# Sequence changes in a nanobody against a Mesorhizobium VbhA domain protein

The target is an antitoxin VbhA domain-containing protein from Mesorhizobium.

Target sequence: MMGKQLQQRYMRVTDEKSSFLRDVCKTLRREYGYPAGSEQAMGIANEILALFESGLTDEESLLDAYRRGKV

Starting nanobody, numbered sequentially rather than by an antibody scheme: QVQLQESGGGLVQPGGSLRLSCAASGFTSSRVVVGWFRQAPGKEREFVAASLWDGDYTNYADSVKGRFTISTDNAKNTVYLQMNSLNSGDTAVYYCAAVELGRGPGGFYTPSRYWGQGTQVTVSS

Predicted complex (target, then binder):
Amino acid sequence: MMGKQLQQRYMRVTDEKSSFLRDVCKTLRREYGYPAGSEQAMGIANEILALFESGLTDEESLLDAYRRGKV
Amino acid sequence: QVQLQESGGGLVQPGGSLRLSCAASGFTSSRVVVGWFRQAPGKEREFVAASLWDGDYTNYADSVKGRFTISTDNAKNTVYLQMNSLNSGDTAVYYCAAVELGRGPGGFYTPSRYWGQGTQVTVSS
């Protein structure tokens, strides 16, 4: 159930043909070493979409907000 | 346990100014975006402004750029919206909003979203 919801959000980001959001997610996925389609890559998409909906609409702001506190 | 409470709304003449405040408490991380949305009667809630809680980035809707300024004061746990040059199109209920991301591996799949109860801004023509 929860994995299905995360997969749907991940597919929405990648399928909406938003090269901007897709590039942000790809950059972060590669930076942290997560495989495409992994649970961690879906988590990135979920968090990036939430940040975008909160009003962060440029690449630098999304990357900066995601990276804060990340270990 | 995050709480957002707006204040500072009211009645103002066209061309006037108001400053909204949002008391924001309970965040457990620095991975927070705060902002303002507004909703006029019969319309969908729309984005107004956003800021990193602990950073320099800000963003504004085109309709308010140059007139509104978002700011934060972490020592006072407060988000502000300074609204200048108000016009009738700015009449709405204004909501403080926050998104808090989790920390560490596995905590990032369900960001937490929070809304205040809203404060009314009315610009009388």

All structures and effects on binding are model predictions, untested by experiment.

(1) Leu52Glu+Arg113His, in CDR2 and CDR3, is predicted to be strongly deleterious, so the starting design remains the baseline. Leu52 rests against target Ala65, while Arg113 forms a salt bridge with target Glu53 despite lying near target Arg9. The variant cannot be placed reliably, and either change could be responsible.

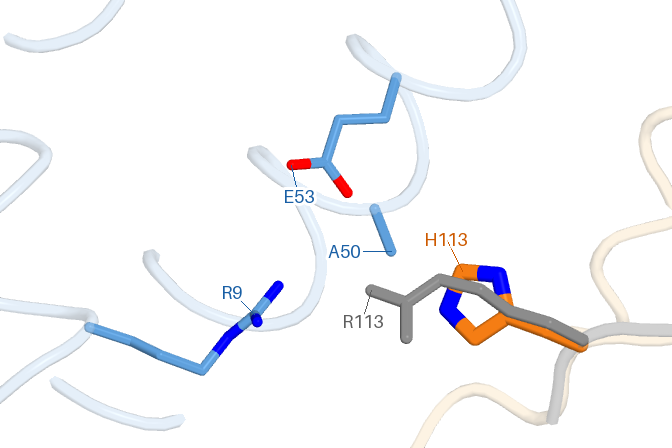
Arg113His overlaid on the baseline pose, with the old side chain gray, the new one orange, and target Arg9, Ala50 and Glu53 blue. The close-ups each come from a single predicted structure, whose polar contacts are dashed; the text counts only contacts that most of the models share.

(2) Phe108Gly+Tyr109Phe, both in CDR3, is predicted to be neutral and is not retained. Position 108 has no persistent contact before or after, and the ring at 109 goes from grazing target Gly43 to grazing Glu47. Binder Gly102 gains a backbone hydrogen bond to that glutamate, perhaps offset by binder Arg31 nearing the like charge of target Lys70.

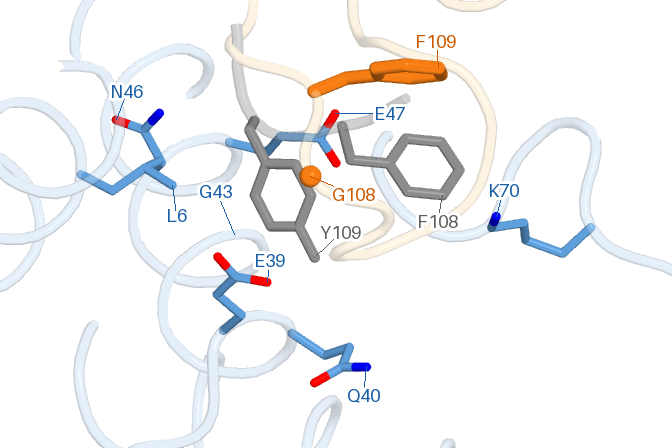
Phe108Gly+Tyr109Phe with target Glu39, Gly43, Glu47 and Lys70.

(3) Arg31Asn+Arg103Ser gives a large predicted loss. In CDR1, Arg31 pairs with target Glu47 and hydrogen bonds to the backbone of target Tyr66 and Arg68, whereas Arg103 in CDR3 has no lasting contact. The variant has no dependable pose, but asparagine lacks arginine's reach and charge, making position 31 the likelier cause.

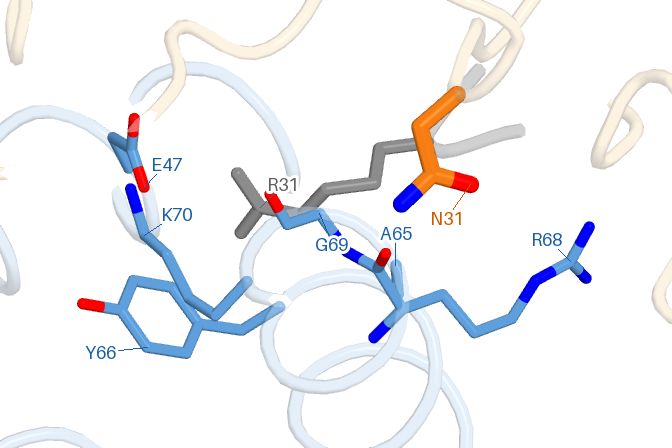
Arg31Asn with target Glu47, Tyr66 and Arg68.

(4) Tyr57Ile+Tyr109Arg gives a predicted gain and becomes the baseline. In CDR2, Tyr57 lies against target Leu56, Asp58 and Ser61 and hydrogen bonds to Asp58; isoleucine instead meets Ser61 and Asp64 on a target helix. Arg109 only brushes target Glu47, to which binder Gly102 gains a backbone hydrogen bond. A compact hydrophobic residue may suit the helix surface, although neither change is tested alone.

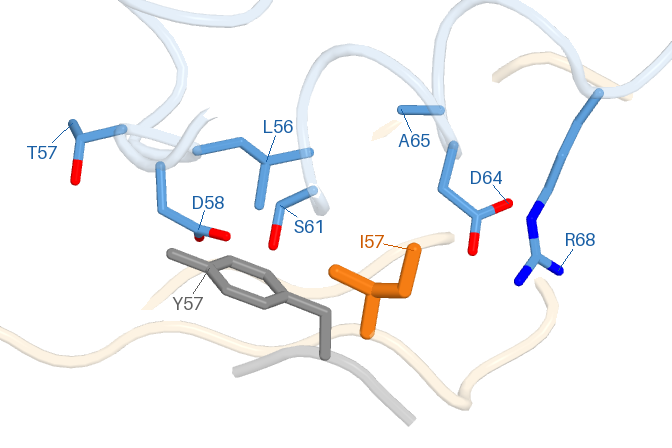
Tyr57Ile with target Leu56, Asp58, Ser61 and Asp64.

(5) Gly102Asp+Gly106Tyr, in CDR3, is predicted to destabilize the complex. Position 102 loses its backbone bond to target Glu47, position 106 loses a slight contact with target Lys70, and binder Arg31 releases the target backbone. Aspartate may be repelled by Glu47, or the loop may need glycine's conformational freedom.

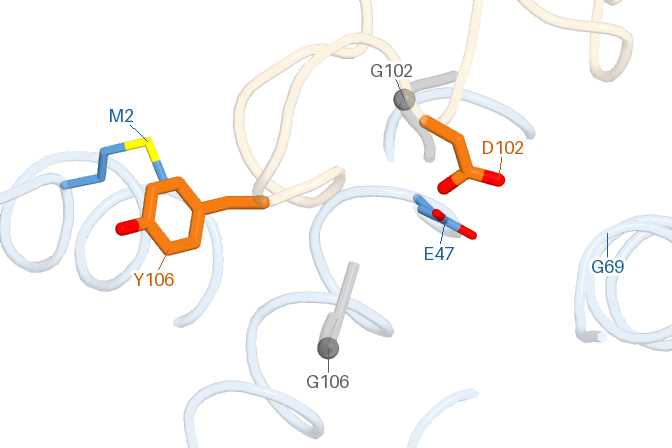
Gly102Asp+Gly106Tyr with target Met2, Glu47 and Gly69, the baseline binder overlaid on the variant pose.

(6) Leu52Phe+Leu101His is predicted to be strongly deleterious. Leu52 fits against target Ala65 and Arg68, and Leu101 in CDR3 against target Glu47 and Leu51. No convincing arrangement emerges for the variant. Phenylalanine may crowd the first site, or histidine may be too polar for the second.

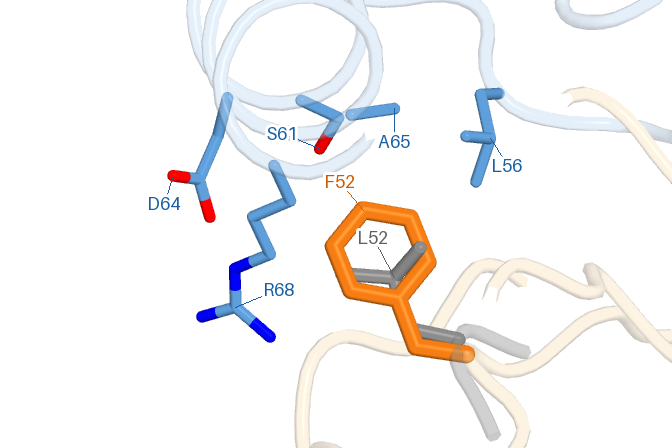
Leu52Phe with target Asp64, Ala65 and Arg68.

(7) Asp54Glu+Arg109Phe is predicted to stabilize the complex and is carried forward. In CDR2, the longer Glu54 just reaches target Arg68, where aspartate makes no stable contact. Phe109 skims target Gly43 and Asn46 as well as Glu47. Elsewhere, binder Pro105 settles against target Tyr32 and Tyr66, and binder Gly106 forms a backbone hydrogen bond to target Tyr34, so the benefit may arise indirectly through the seating of CDR3.

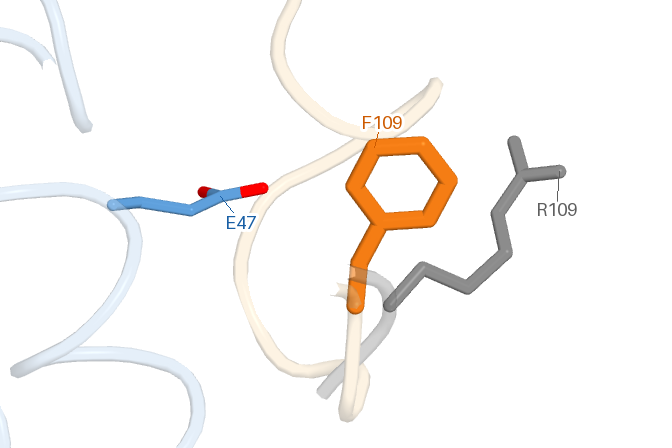
Arg109Phe with target Glu47.

(8) With Phe108Lys+Arg113Leu, the predicted loss is large. In this baseline Phe108 covers target Glu39, Met42 and Gly43, and Arg113 lightly touches target Ala50, Glu53 and Ser54. The variant's placement is uncertain. Lysine may replace the ring's packing poorly, and leucine cannot complement the charge of Glu53.

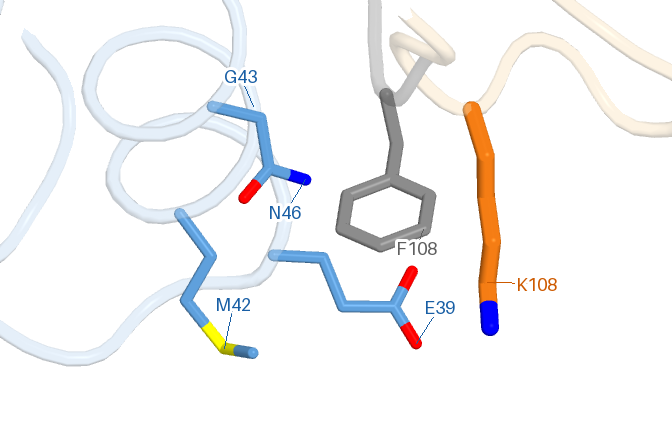
Phe108Lys overlaid on the baseline pose, with target Glu39, Met42 and Gly43.

(9) Asp56Gly+Ile57Tyr, in CDR2, is predicted to destabilize the complex greatly. Glycine gives up a marginal contact with target Arg68, while the restored tyrosine exchanges target Asp64 for Leu56 without recovering its hydrogen bond to Asp58. This agrees with a preference for isoleucine in variant 4, although removing an acid near Arg68 may also matter.

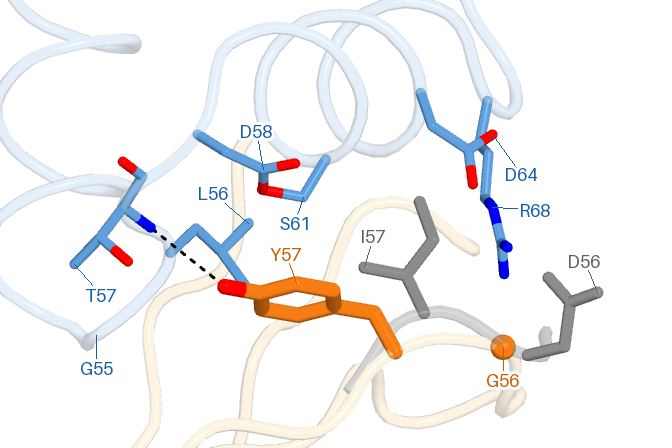
Asp56Gly+Ile57Tyr with target Leu56, Ser61, Asp64 and Arg68.

(10) Phe108Met+Pro111Phe brings a large predicted loss. In CDR3, Pro111 nestles against target Asn46, Glu47 and Ala50, further along the helix that binder Phe108 covers. The variant is not docked with confidence. Phenylalanine is plausibly too bulky at 111 and removes proline's backbone restraint, but the lost ring at 108 could contribute.

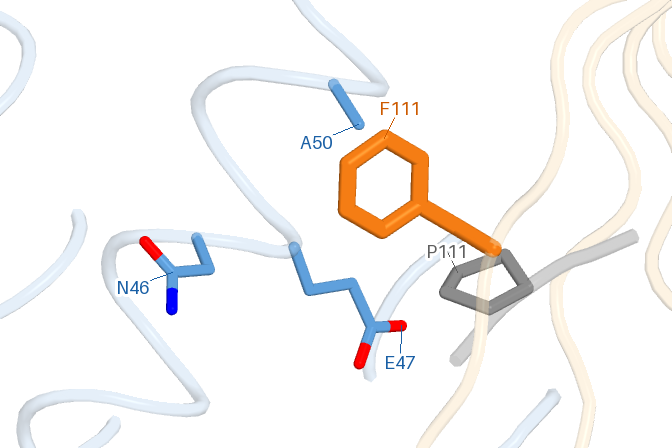
Pro111Phe with target Asn46, Glu47 and Ala50.

(11) Asn59His+Gly106Val is predicted to be highly deleterious. In CDR2, histidine keeps asparagine's bond to the backbone of target Gly55 and adds contacts with target Leu56 and Asp58. Val106, however, loses glycine's backbone bonds to target Tyr34 and Tyr66, and the binder shifts. The added local contacts apparently fail to compensate for the wider disturbance.

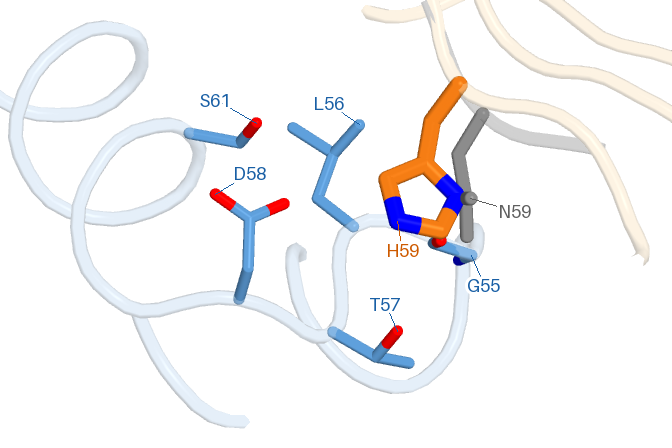
Asn59His with target Gly55, Leu56 and Asp58.

(12) Arg31Gln+Thr110Glu produces a large predicted loss. Gln31 merely rests on target Gly69, without arginine's salt bridge or bonds to the target backbone. In CDR3, position 110 trades a slight contact with target Asn46 for packing against Met2. As in variant 3, a neutral amide seems a poor substitute for Arg31.

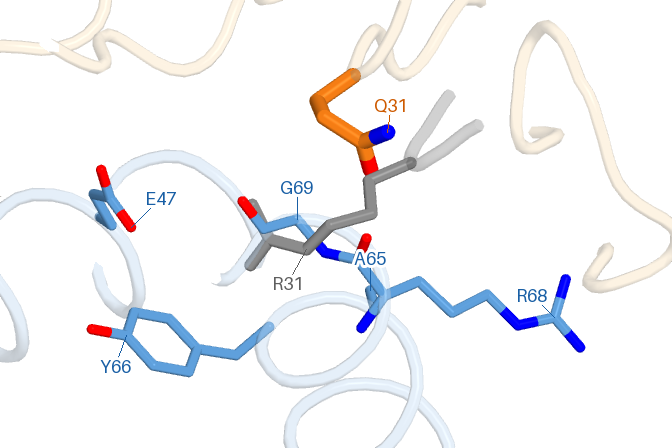
Arg31Gln with target Glu47, Tyr66, Arg68 and Gly69.

(13) Val99Lys+Arg103Asp, in CDR3, is predicted to destabilize the complex severely. Val99 sits against target Ala50 and Ser54, while Arg103 only grazes target Gly69. Without a reliable pose the cause is uncertain, but forcing a long, charged side chain into valine's place is probably costly.

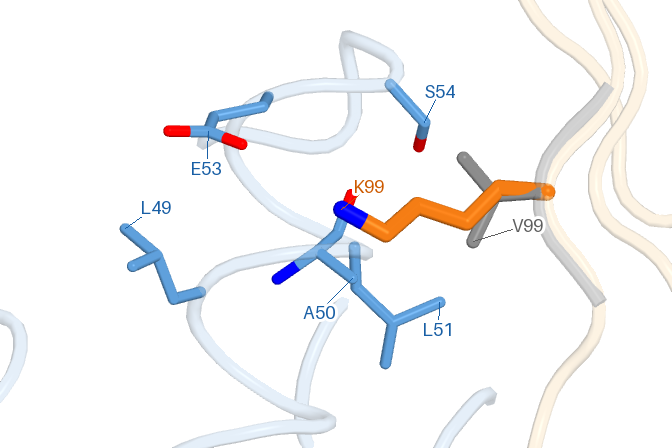
Val99Lys overlaid on the baseline pose, with target Ala50, Glu53 and Ser54.

(14) For Arg31Asn+Arg113Asp, a large loss is predicted. The changes remove the positive charges facing target Glu47 and Glu53 and introduce an acid near the latter. No trustworthy pose results, consistent with this acidic helix favoring basic partners.

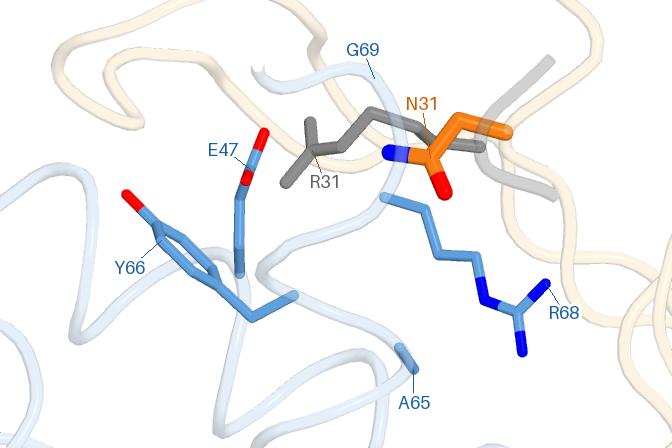
Arg31Asn overlaid on the baseline pose, with target Glu47, Tyr66 and Arg68.

(15) Ile57Asp+Leu101Asn is predicted to be strongly deleterious. Both hydrophobic side chains become polar, and the variant finds no well-defined placement. Aspartate may be repelled by target Asp64, which Ile57 contacts, while asparagine would match target Leu51 less well than Leu101 does.

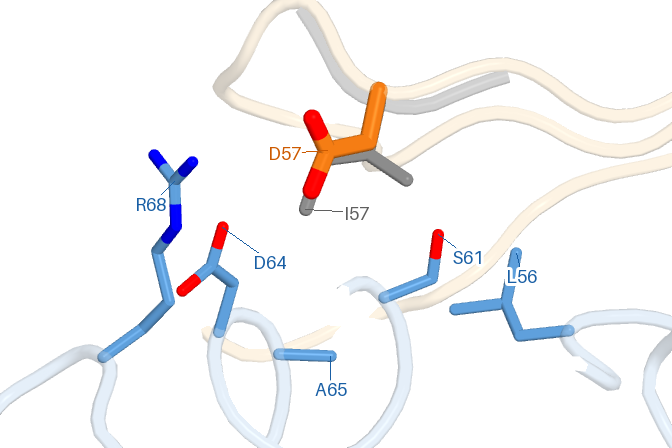
Ile57Asp overlaid on the baseline pose, with target Ser61 and Asp64.

(16) Leu52Glu+Arg103Ser is predicted to be beneficial and becomes the baseline. Glu52 preserves leucine's packing against target Ala65 and Arg68, adding a hydrogen bond to the Ala65 backbone and a salt bridge with Arg68. These plausibly outweigh the nearby charge of target Asp64 and the loss of target contacts by binder Pro105 and Gly106. Ser103 gives up only a slight contact with target Gly69. Each change appears earlier in a large predicted loss (variants 1 and 3), which points to Arg113His and Arg31Asn as the causes there, although the baseline also differs.

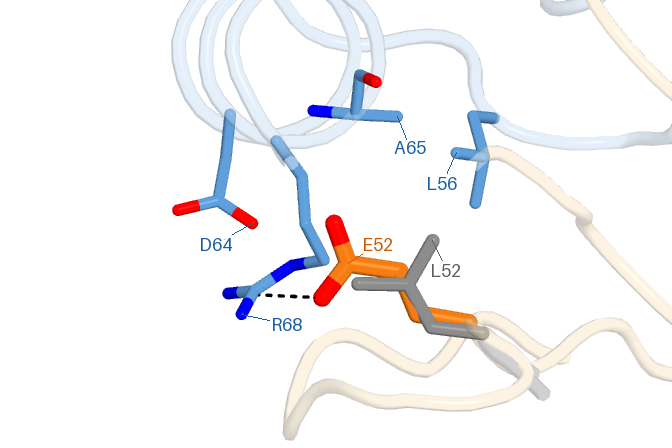
Leu52Glu with target Asp64, Ala65 and Arg68.

(17) Gly55Tyr+Gly102Ser leads to a large predicted loss. Binder Gly55, in CDR2, lies just within reach of target Arg68, and Gly102 bonds through its backbone to target Glu47. The variant cannot be positioned confidently; either site may lack room for a side chain or need a backbone conformation that favors glycine.

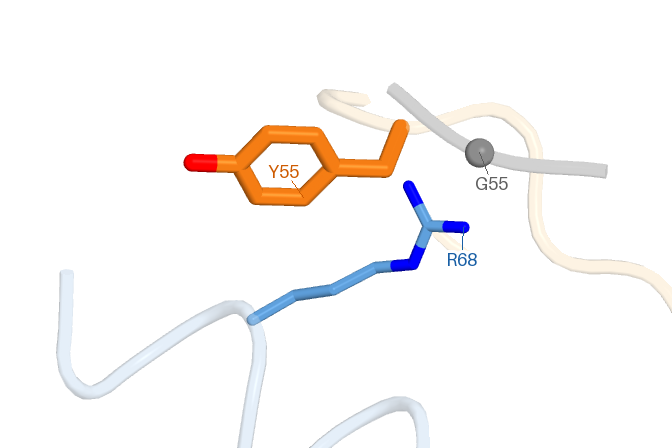
Gly55Tyr with target Arg68.

(18) Leu101Ile+Gly102Pro is predicted to destabilize the complex greatly. Isoleucine maintains the packing against target Glu47 and Leu51, but proline, which has no amide hydrogen, loses the backbone bond to Glu47. Binder Arg31 also releases the target backbone, as in variant 5, suggesting that Gly102 helps support those bonds.

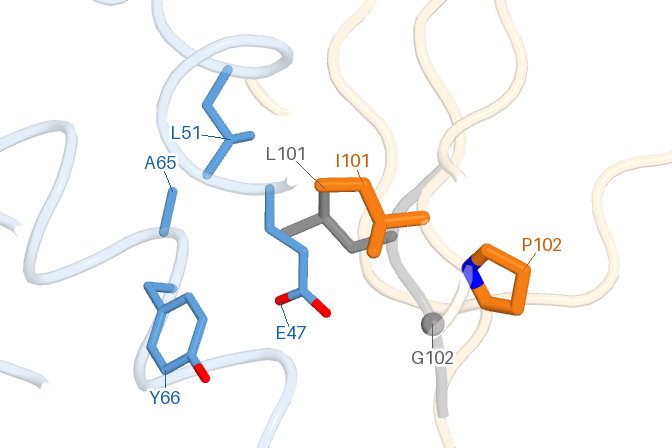
Leu101Ile+Gly102Pro with target Glu47, Leu51 and Tyr66.

The best design overall is variant 16, a large predicted gain over the start with a confidently modelled interface. It carries Leu52Glu+Asp54Glu+Tyr57Ile+Arg103Ser+Tyr109Phe, accumulated through variants 4, 7 and 16.

Final sequence: QVQLQESGGGLVQPGGSLRLSCAASGFTSSRVVVGWFRQAPGKEREFVAASEWEGDITNYADSVKGRFTISTDNAKNTVYLQMNSLNSGDTAVYYCAAVELGSGPGGFFTPSRYWGQGTQVTVSS

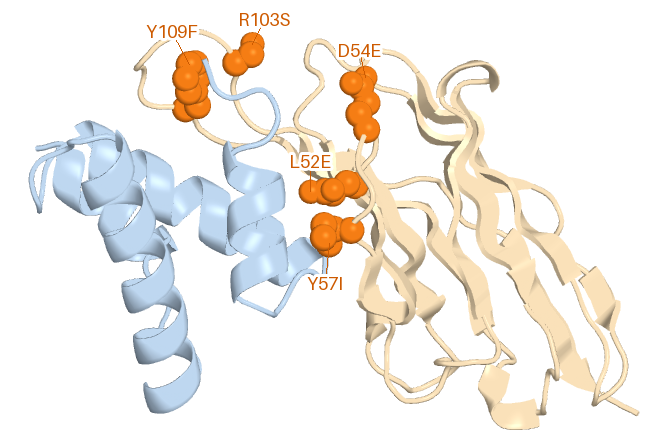
The final complex, with the target pale blue, the binder pale orange and side chains that differ from the start as orange spheres.

The predictions favor a binder that complements the target's charges around a closely packed center. Binder Arg31 pairs with target Glu47 and holds the backbone of Tyr66 and Arg68, binder Arg113 pairs with target Glu53, and binder Glu52 with target Arg68. Compact nonpolar residues at binder positions 33, 99, 101 and 111 cover the target from Asn46 to Leu56, while framework Phe37 and Phe47 and CDR2 Asn59 meet target Ser54 and Gly55. At the margins, the favored binder has glutamate at 54, isoleucine at 57 and phenylalanine at 108 and 109, and needs no arginine at 103.

The predictions disfavor replacing the binder's arginines at 31 and 113, adding charge or polarity at 57, 99 or 101, enlarging Pro111, and substituting the glycines at 55, 106 and especially 102. Because the changes are always paired, these preferences for single positions remain inferences.